Designing a helical minibinder for an MbtH family protein

This site asks a binder to cover aromatic and aliphatic side chains spread across β-strands while also accommodating the polar loop backbone and charged residues beside them. The target is an MbtH family NRPS accessory protein from Thermomonosporaceae.

Target sequence: MPQDTTAQSIQSQTRGRWVCWYGHATGHYWGMPRPPYPWFGIVEGDSPEMLTARIAEVDKYHGRGRRL

Starting binder, 87 residues: NEEDEETEKKIRRLLDELEDFLDPLEERAEAADDDDDEFWILRTLIDILRELYSRIKKSKDGDPKLRRRLRDKIKDLIDLFFDLKKA

The two are predicted to dock like this:
Amino acid sequence: MPQDTTAQSIQSQTRGRWVCWYGHATGHYWGMPRPPYPWFGIVEGDSPEMLTARIAEVDKYHGRGRRL
Amino acid sequence: NEEDEETEKKIRRLLDELEDFLDPLEERAEAADDDDDEFWILRTLIDILRELYSRIKKSKDGDPKLRRRLRDKIKDLIDLFFDLKKA
């Protein structure tokens, strides 16, 4: 499915630092940071652009900080 | 309704089984000096799934659309869990 390919493309843009997938039940895109990472959680977007923006936001506020 | 309650009970039982699956992975992660990516990803997924299930319980008499959305999120995360387990 094209949405699965889109999610894999977003994952590749993070150089594999995030696990990204398309949720077939919600129709949303999901992302989780791959350890080591100083934040434990999950992000969700209703479009590829929204997921990408939410990943960037988490990286901005948590991805450059100290380990929690 | 009864169908929703039965589905939610099945979700609870599945989460308990997934927690049991993590026990041996936790032992490996302790032995591996904190580099077990797979354990920590799966642990985080289970914690999130339990939170979503808790929200379903709190919405028991509330908005059926919210309960449906929470169940759909749970399905998406369970799908990832089993994809990662296979890898």
């Amino acid at each position: 499915m094209p949405q699965d390919t889109t999610a894999q493309s977003i994952q590749s843009q993070t150089r594999g630092r995030w696990v990204c997938w398309y949720g077939h039940a919600t129709g949303h895109y999901w992302g989780m940071p791959r350890p080591p990472y100083p934040w434990f959680g999950i992000v969700e977007g209703d479009s590829p652009e929204m997921l990408t923006a939410r990943i960037a936001e988490v990286d901005k506020y948590h991805g450059r900080g100290r380990r929690l | 309704n009864e169908e929703d309650e039965e589905t939610e009970k099945k979700i609870r039982r599945l989460l308990d089984e997934l927690e049991d699956f993590l026990d041996p992975l936790e032992e490996r992660a302790e032995a591996a000096d904190d580099d077990d990516d797979e354990f920590w990803i799966l642990r985080t997924l289970i914690d999130i799934l339990r939170e979503l299930y808790s929200r379903i319980k709190k919405s028991k008499d509330g908005d059926p659309k919210l309960r449906r959305r929470l169940r759909d999120k749970i399905k998406d995360l369970i799908d990832l869990f089993f994809d990662l387990k296979k890898a």

Helix 2 of the binder lays Ile41, Thr44, Leu45 and Ile48 across the region around target Met32 and Ile42. Helix 3 faces target Trp21, Trp30 and the His24–Thr26 loop. All structures and outcomes here come from computation, with no assay behind them. Each mutant is made from, and compared with, the best design so far, which I call the parent.

1. Incorporating Ile48Val+Leu77Glu is predicted to reduce affinity sharply. In the parent, Ile48 rests against target Gly41 and Ile42, and Leu77 against target Trp30 and Ile42. The mutant cannot be placed reliably, so its contacts are unknown. Burying a carboxylate on that nonpolar surface is a likely cost, though the shorter valine may contribute.

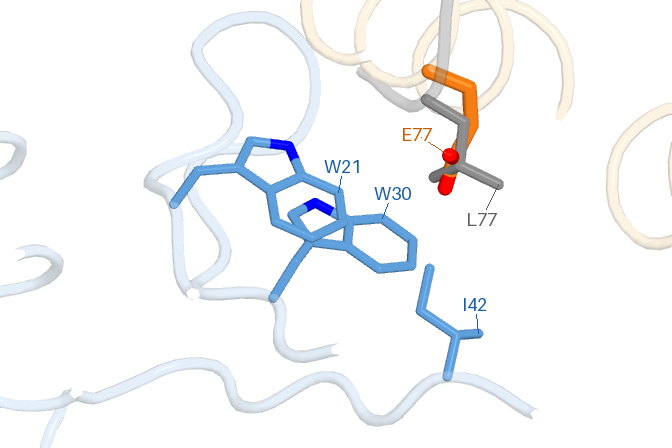
Leu77Glu overlaid on the parent's pose near target Trp21, Trp30 and Ile42, with the old side chain gray, the new one orange and target residues blue. The close-ups each come from a single predicted structure, whose polar contacts are dashed; some don't hold up in repeat predictions, and the text doesn't count them.

2. The binder with Leu80Gln is expected to bind more avidly than the parent. Leucine touches target Val19 and Trp21, whereas glutamine keeps only Trp21, and binder Ile41 also loses contact with target Arg34. These losses don't explain the gain, although an amide may suit a partly solvated position. Leu80Gln is carried forward.

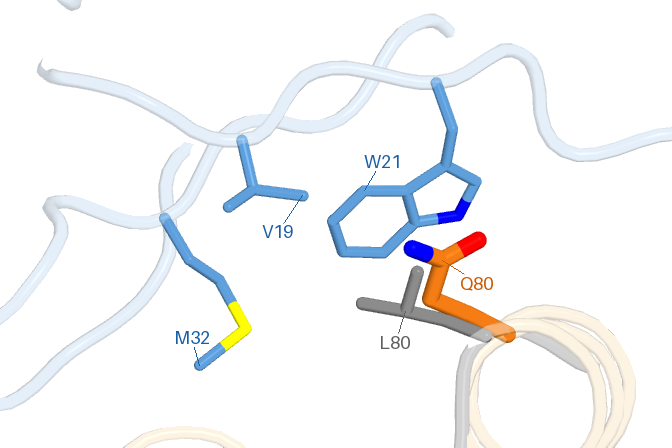
Leu80Gln with target Val19, Trp21 and Met32.

3. For Ile41Thr+Leu77Ala, the model expects binding to fall steeply. The parent's Ile41 covers target Met32 and Pro35, while Leu77 sits on target Trp30 and Ile42. No dependable bound arrangement emerges for the mutant. Stripping hydrophobic bulk from both helices probably undermines the packing, but the two effects cannot be separated.

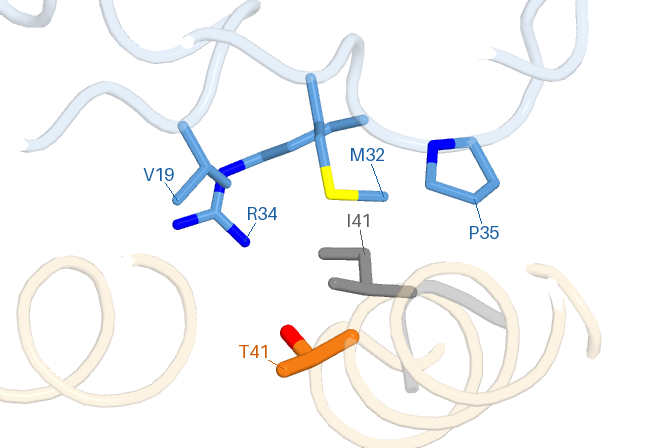
Ile41Thr overlaid on the parent's pose, with target Val19, Met32, Arg34 and Pro35.

4. Against the parent, Asp37Glu+Asp76Thr is predicted to give a far poorer binder. Asp37 normally forms a salt bridge with target Arg34. Asp76 hydrogen-bonds to the backbone of target His24, Ala25 and Thr26, and to the side chains of target Thr26 and Trp30. The mutant has no trustworthy pose. Glutamate preserves the charge at 37, so I suspect position 76, where threonine can hardly reproduce a carboxylate's network.

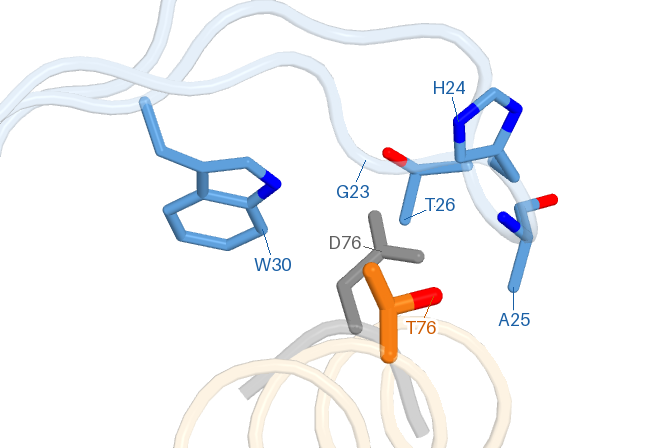
Asp76Thr overlaid on the parent's pose, with target Gly23 through Thr26 and Trp30.

5. With Ile41Met+Asp83Val, predicted affinity rises. Met41 keeps isoleucine's contacts with target Met32 and Pro35 and adds target Val19 and Arg34, and binder Asp37 now packs against that arginine too. Position 83 makes no lasting contact before or after. The longer, flexible methionine is the plausible source of the gain, but it is not tested alone. Both mutations join Leu80Gln in the new parent.

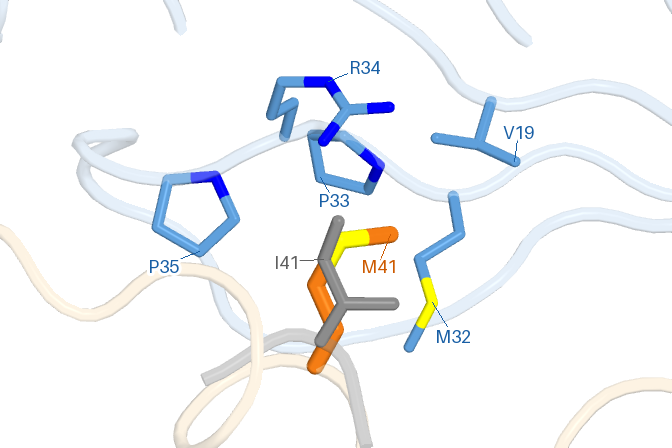
Ile41Met with target Val19 and Met32 through Pro35.

6. Incorporating Asp72Asn+Lys73Arg leaves computed affinity about the same. Asn72 lies against target Ala25 and Thr26, just as aspartate does. Arg73 keeps the contact with target Trp30 and the salt bridge to target Glu44, trading a contact with target Thr26 for packing against that glutamate. Both swaps preserve most of the local interactions, and neither is kept.

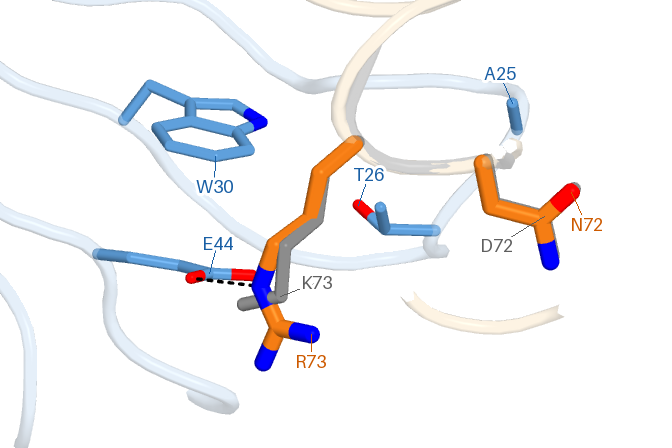
Asp72Asn+Lys73Arg with target Ala25, Thr26, Trp30 and Glu44.

7. The binder with Lys73Arg alone is expected to bind about as avidly as the parent. Arginine again meets target Trp30 and pairs with target Glu44, suggesting that either long cation serves. Elsewhere, binder Asp34 picks up target Pro36, while binder Trp40 loses target Pro35.

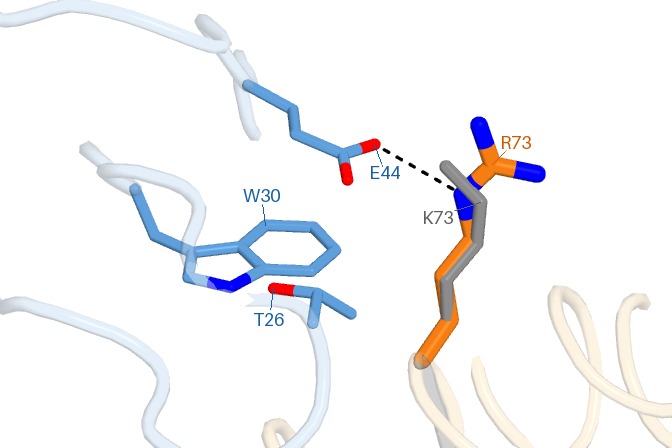
Lys73Arg with target Thr26, Trp30 and Glu44.

8. For Asp72Asn alone, the model expects binding to hold. The amide touches the same target residues, Ala25 and Thr26, so the negative charge appears dispensable. The two single mutants also indicate that the earlier pair is not hiding a gain cancelled by a loss.

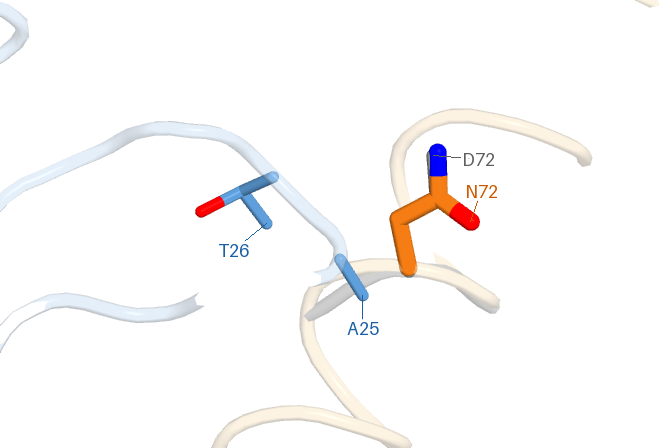
Asp72Asn with target Ala25 and Thr26.

9. Against the parent, Ile48Thr+Lys73Arg is predicted to leave binding essentially unchanged. Thr48 retains target Ile42 but gives up target Gly41, and Arg73 maintains the salt bridge. Binder Thr44 and Leu45 both gain contact with target Ile42, which may compensate for the smaller side chain at 48.

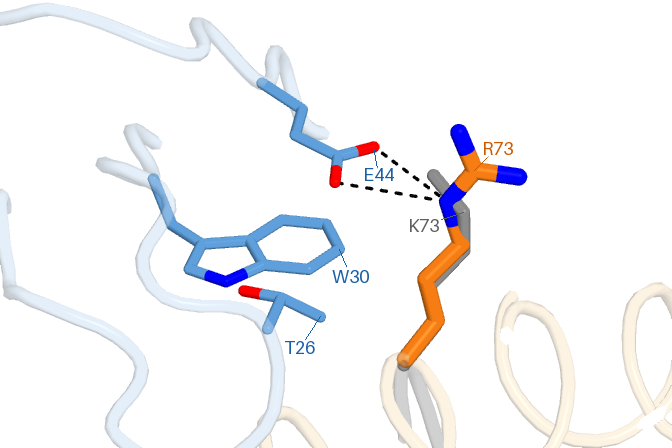
Lys73Arg in the double mutant, with target Thr26, Trp30 and Glu44.

10. With Met41Leu+Ile48Thr, modelled affinity holds steady. Leu41 reaches the same target residues as methionine: Val19, Met32, Arg34 and Pro35. Thr48 again keeps only target Ile42. Binder Thr44 shifts from target Met32 to Ile42, and binder Leu45 adds target Trp21 and Ile42. Position 41 seems to need nonpolar reach more than sulfur itself. The parent stays.

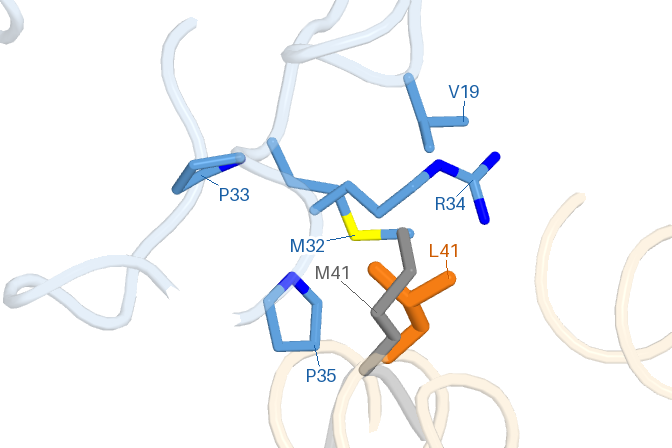
Met41Leu with target Val19 and Met32 through Pro35.

11. Incorporating Lys86Phe is not predicted to alter affinity appreciably. This position lies at the end of helix 3, where neither side chain engages the target consistently. An aromatic ring presumably offers little without a surface to cover.

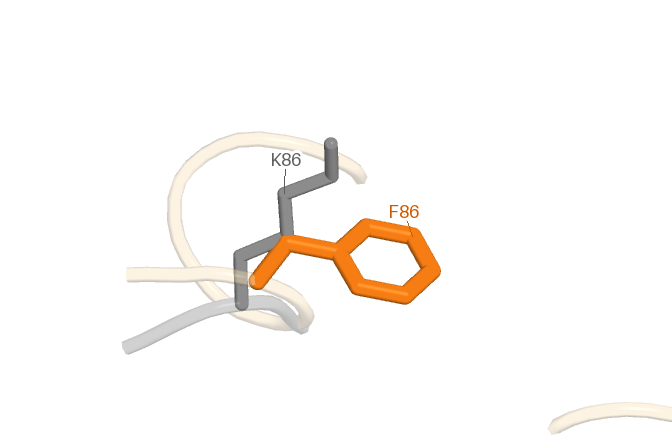
Lys86Phe, with no target residue near enough to draw.

12. The binder with Asp37Phe is expected to bind about as well as the parent. The ring on helix 2 still lies against target Arg34 and Pro35, but the salt bridge disappears, as does binder Trp40's contact with that proline. Either the ion pair is worth little or the ring's packing makes up for it.

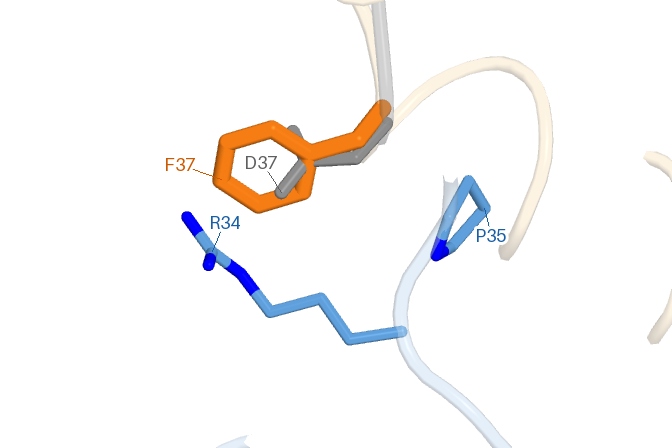
Asp37Phe with target Arg34 and Pro35.

13. For Leu45Arg+Leu77Met, the model expects a large drop in binding. Arg45 keeps target Met32 and adds target Ile42, while Met77 retains target Trp30 and Ile42. Binder Asp37 loses its hold on target Arg34, and binder Trp40 leaves target Pro35. New contacts appear, including a backbone hydrogen bond from binder Asp76 to target Trp21, without rescuing the design. A charge among nonpolar side chains is the likely problem, though methionine may share the blame.

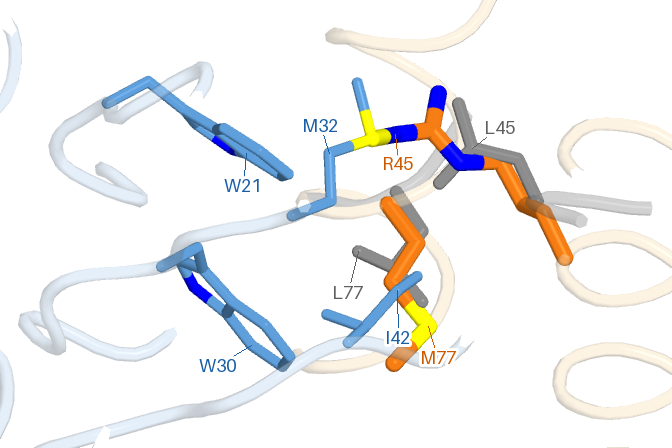
Leu45Arg+Leu77Met with target Trp21, Trp30, Met32 and Ile42.

14. Against the parent, Leu77Phe is predicted to make a poorer binder. Phenylalanine keeps target Trp30 and Ile42 and also reaches target Trp21. Touching more residues need not mean fitting better: the rigid ring may be too bulky, or badly shaped, for a space that leucine fills comfortably.

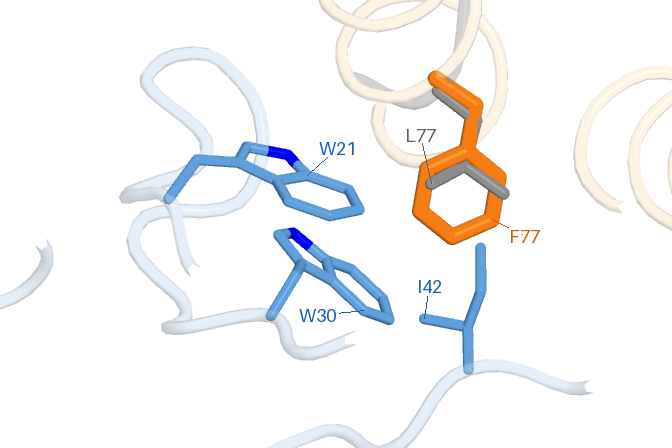
Leu77Phe with target Trp21, Trp30 and Ile42.

15. With Arg28Leu, computed affinity stays about level. The residue sits on binder helix 1 and has no persistent target contact in either form, which is consistent with its charge mattering little to the interface.

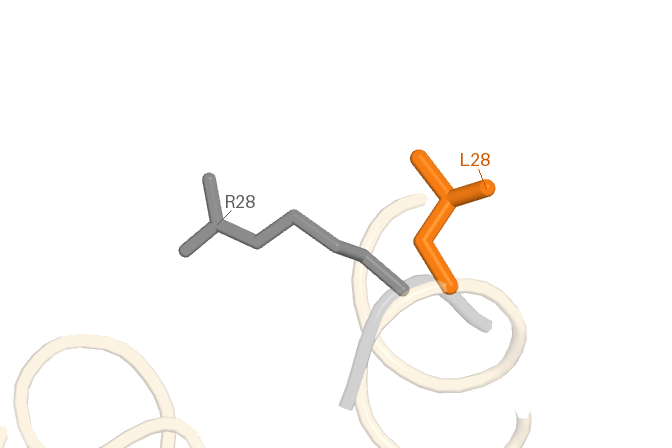
Arg28Leu, with no target residue within drawing range.

16. Incorporating Leu77Met+Gln80Phe is predicted to reduce affinity. Met77 adds target Trp21 to leucine's contacts, and Phe80 touches target Val19 as well as Trp21. On helix 2, however, Trp40 loses target Pro35 and Met41 loses target Arg34. Extra bulk on one helix may unseat the other, although neither mutation is isolated here.

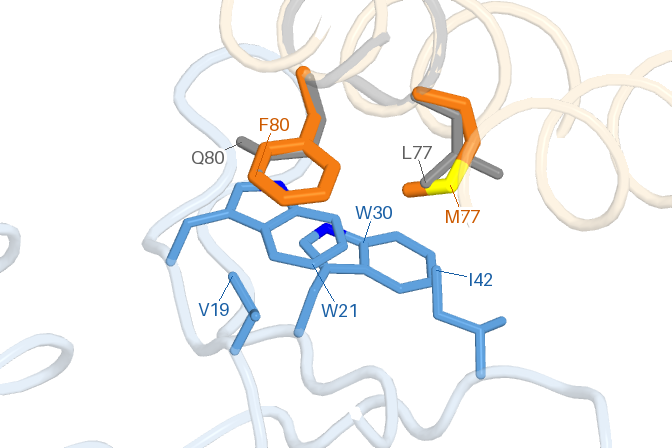
Leu77Met+Gln80Phe with target Val19, Trp21, Trp30 and Ile42.

17. The binder with Met41Lys is expected to bind less avidly than the parent. Lysine keeps only target Met32 from methionine's packing partners and brings a positive charge close to target Arg34. Binder Asp37 also stops packing against target Arg34 and Pro35. Since the two side chains are similar in length, repulsion and lost nonpolar contact are the likely causes.

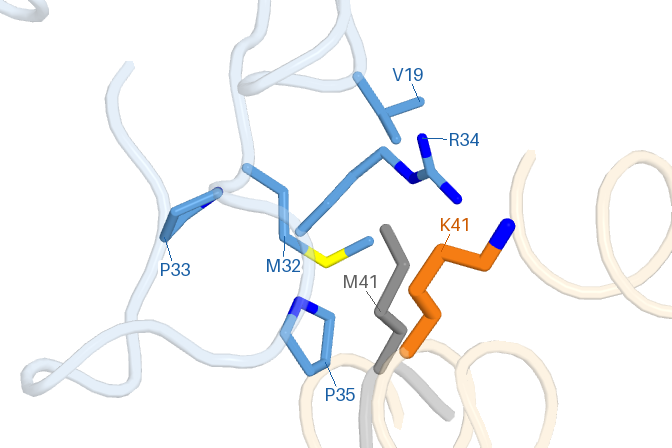
Met41Lys with target Val19 and Met32 through Pro35.

18. For Asp37Val, the model expects little change in binding. Valine stays against target Arg34 and Pro35 without a salt bridge. With both a small aliphatic residue and a large aromatic one tolerated, the ion pair looks optional, perhaps because water screens it.

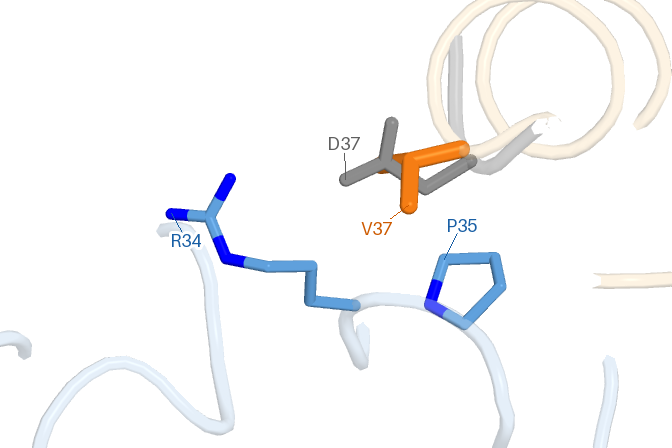
Asp37Val with target Arg34 and Pro35.

19. Against the parent, Leu45Asn is predicted to leave a much poorer binder. Leucine packs against target Met32, whereas asparagine only grazes target Met32 and Ile42. Packing is also lost between binder Asp37 and target Arg34, and between binder Trp40 and target Pro35. This single mutation suggests that helix 2 depends on a hydrophobic residue at 45, in keeping with the mutant carrying arginine there.

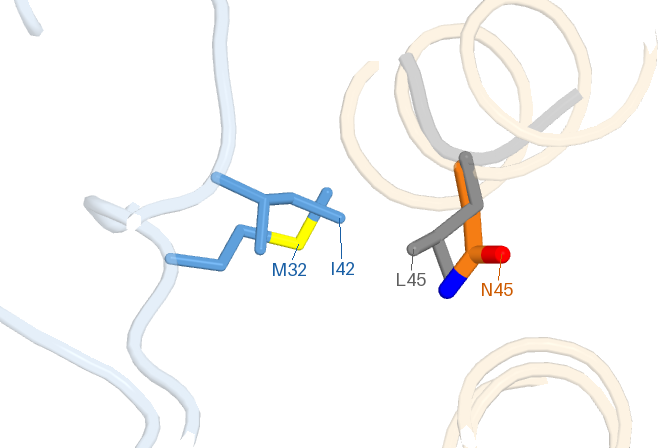
Leu45Asn with target Met32 and Ile42.

The best design overall is mutant 5, which carries Ile41Met+Leu80Gln+Asp83Val. It is predicted to bind far better than the starting design, and its interface is modelled with confidence.

Final sequence: NEEDEETEKKIRRLLDELEDFLDPLEERAEAADDDDDEFWMLRTLIDILRELYSRIKKSKDGDPKLRRRLRDKIKDLIDQFFVLKKA

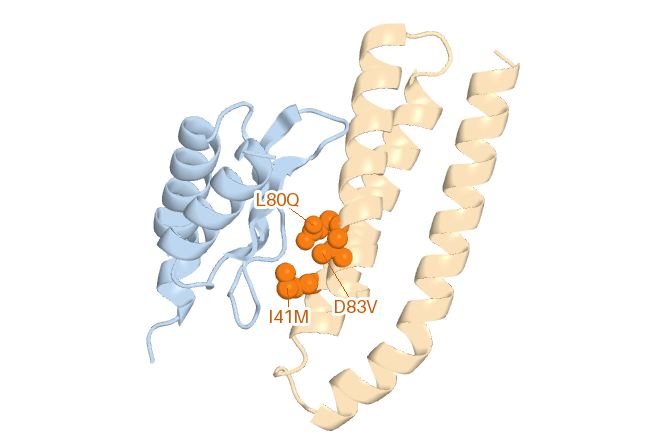
The whole final complex, with the target pale blue, the binder pale orange and side chains that differ from the start as orange spheres.

For this target, the predictions favor a nonpolar center with well-fitted side chains: binder Leu45 on target Met32, and binder Leu77 on target Trp30 and Ile42. At binder position 41 they favor methionine or leucine, reaching from target Val19 to Pro35. Around that center, they support keeping Asp76 for its hydrogen bonds to the target's His24–Thr26 loop, although its only replacement comes in a double mutant. Glutamine is preferred to leucine at 80, beside target Trp21, and either lysine or arginine works at 73, opposite target Glu44.

Binder positions 28, 37, 72 and 86 tolerate the single swaps tried, and 48 accepts threonine in both pairings. The changes to avoid, on these predictions, are charged or polar residues in the nonpolar center, a cation at 41 beside target Arg34, and an aromatic ring at 77, where every mutant that replaces leucine fares worse.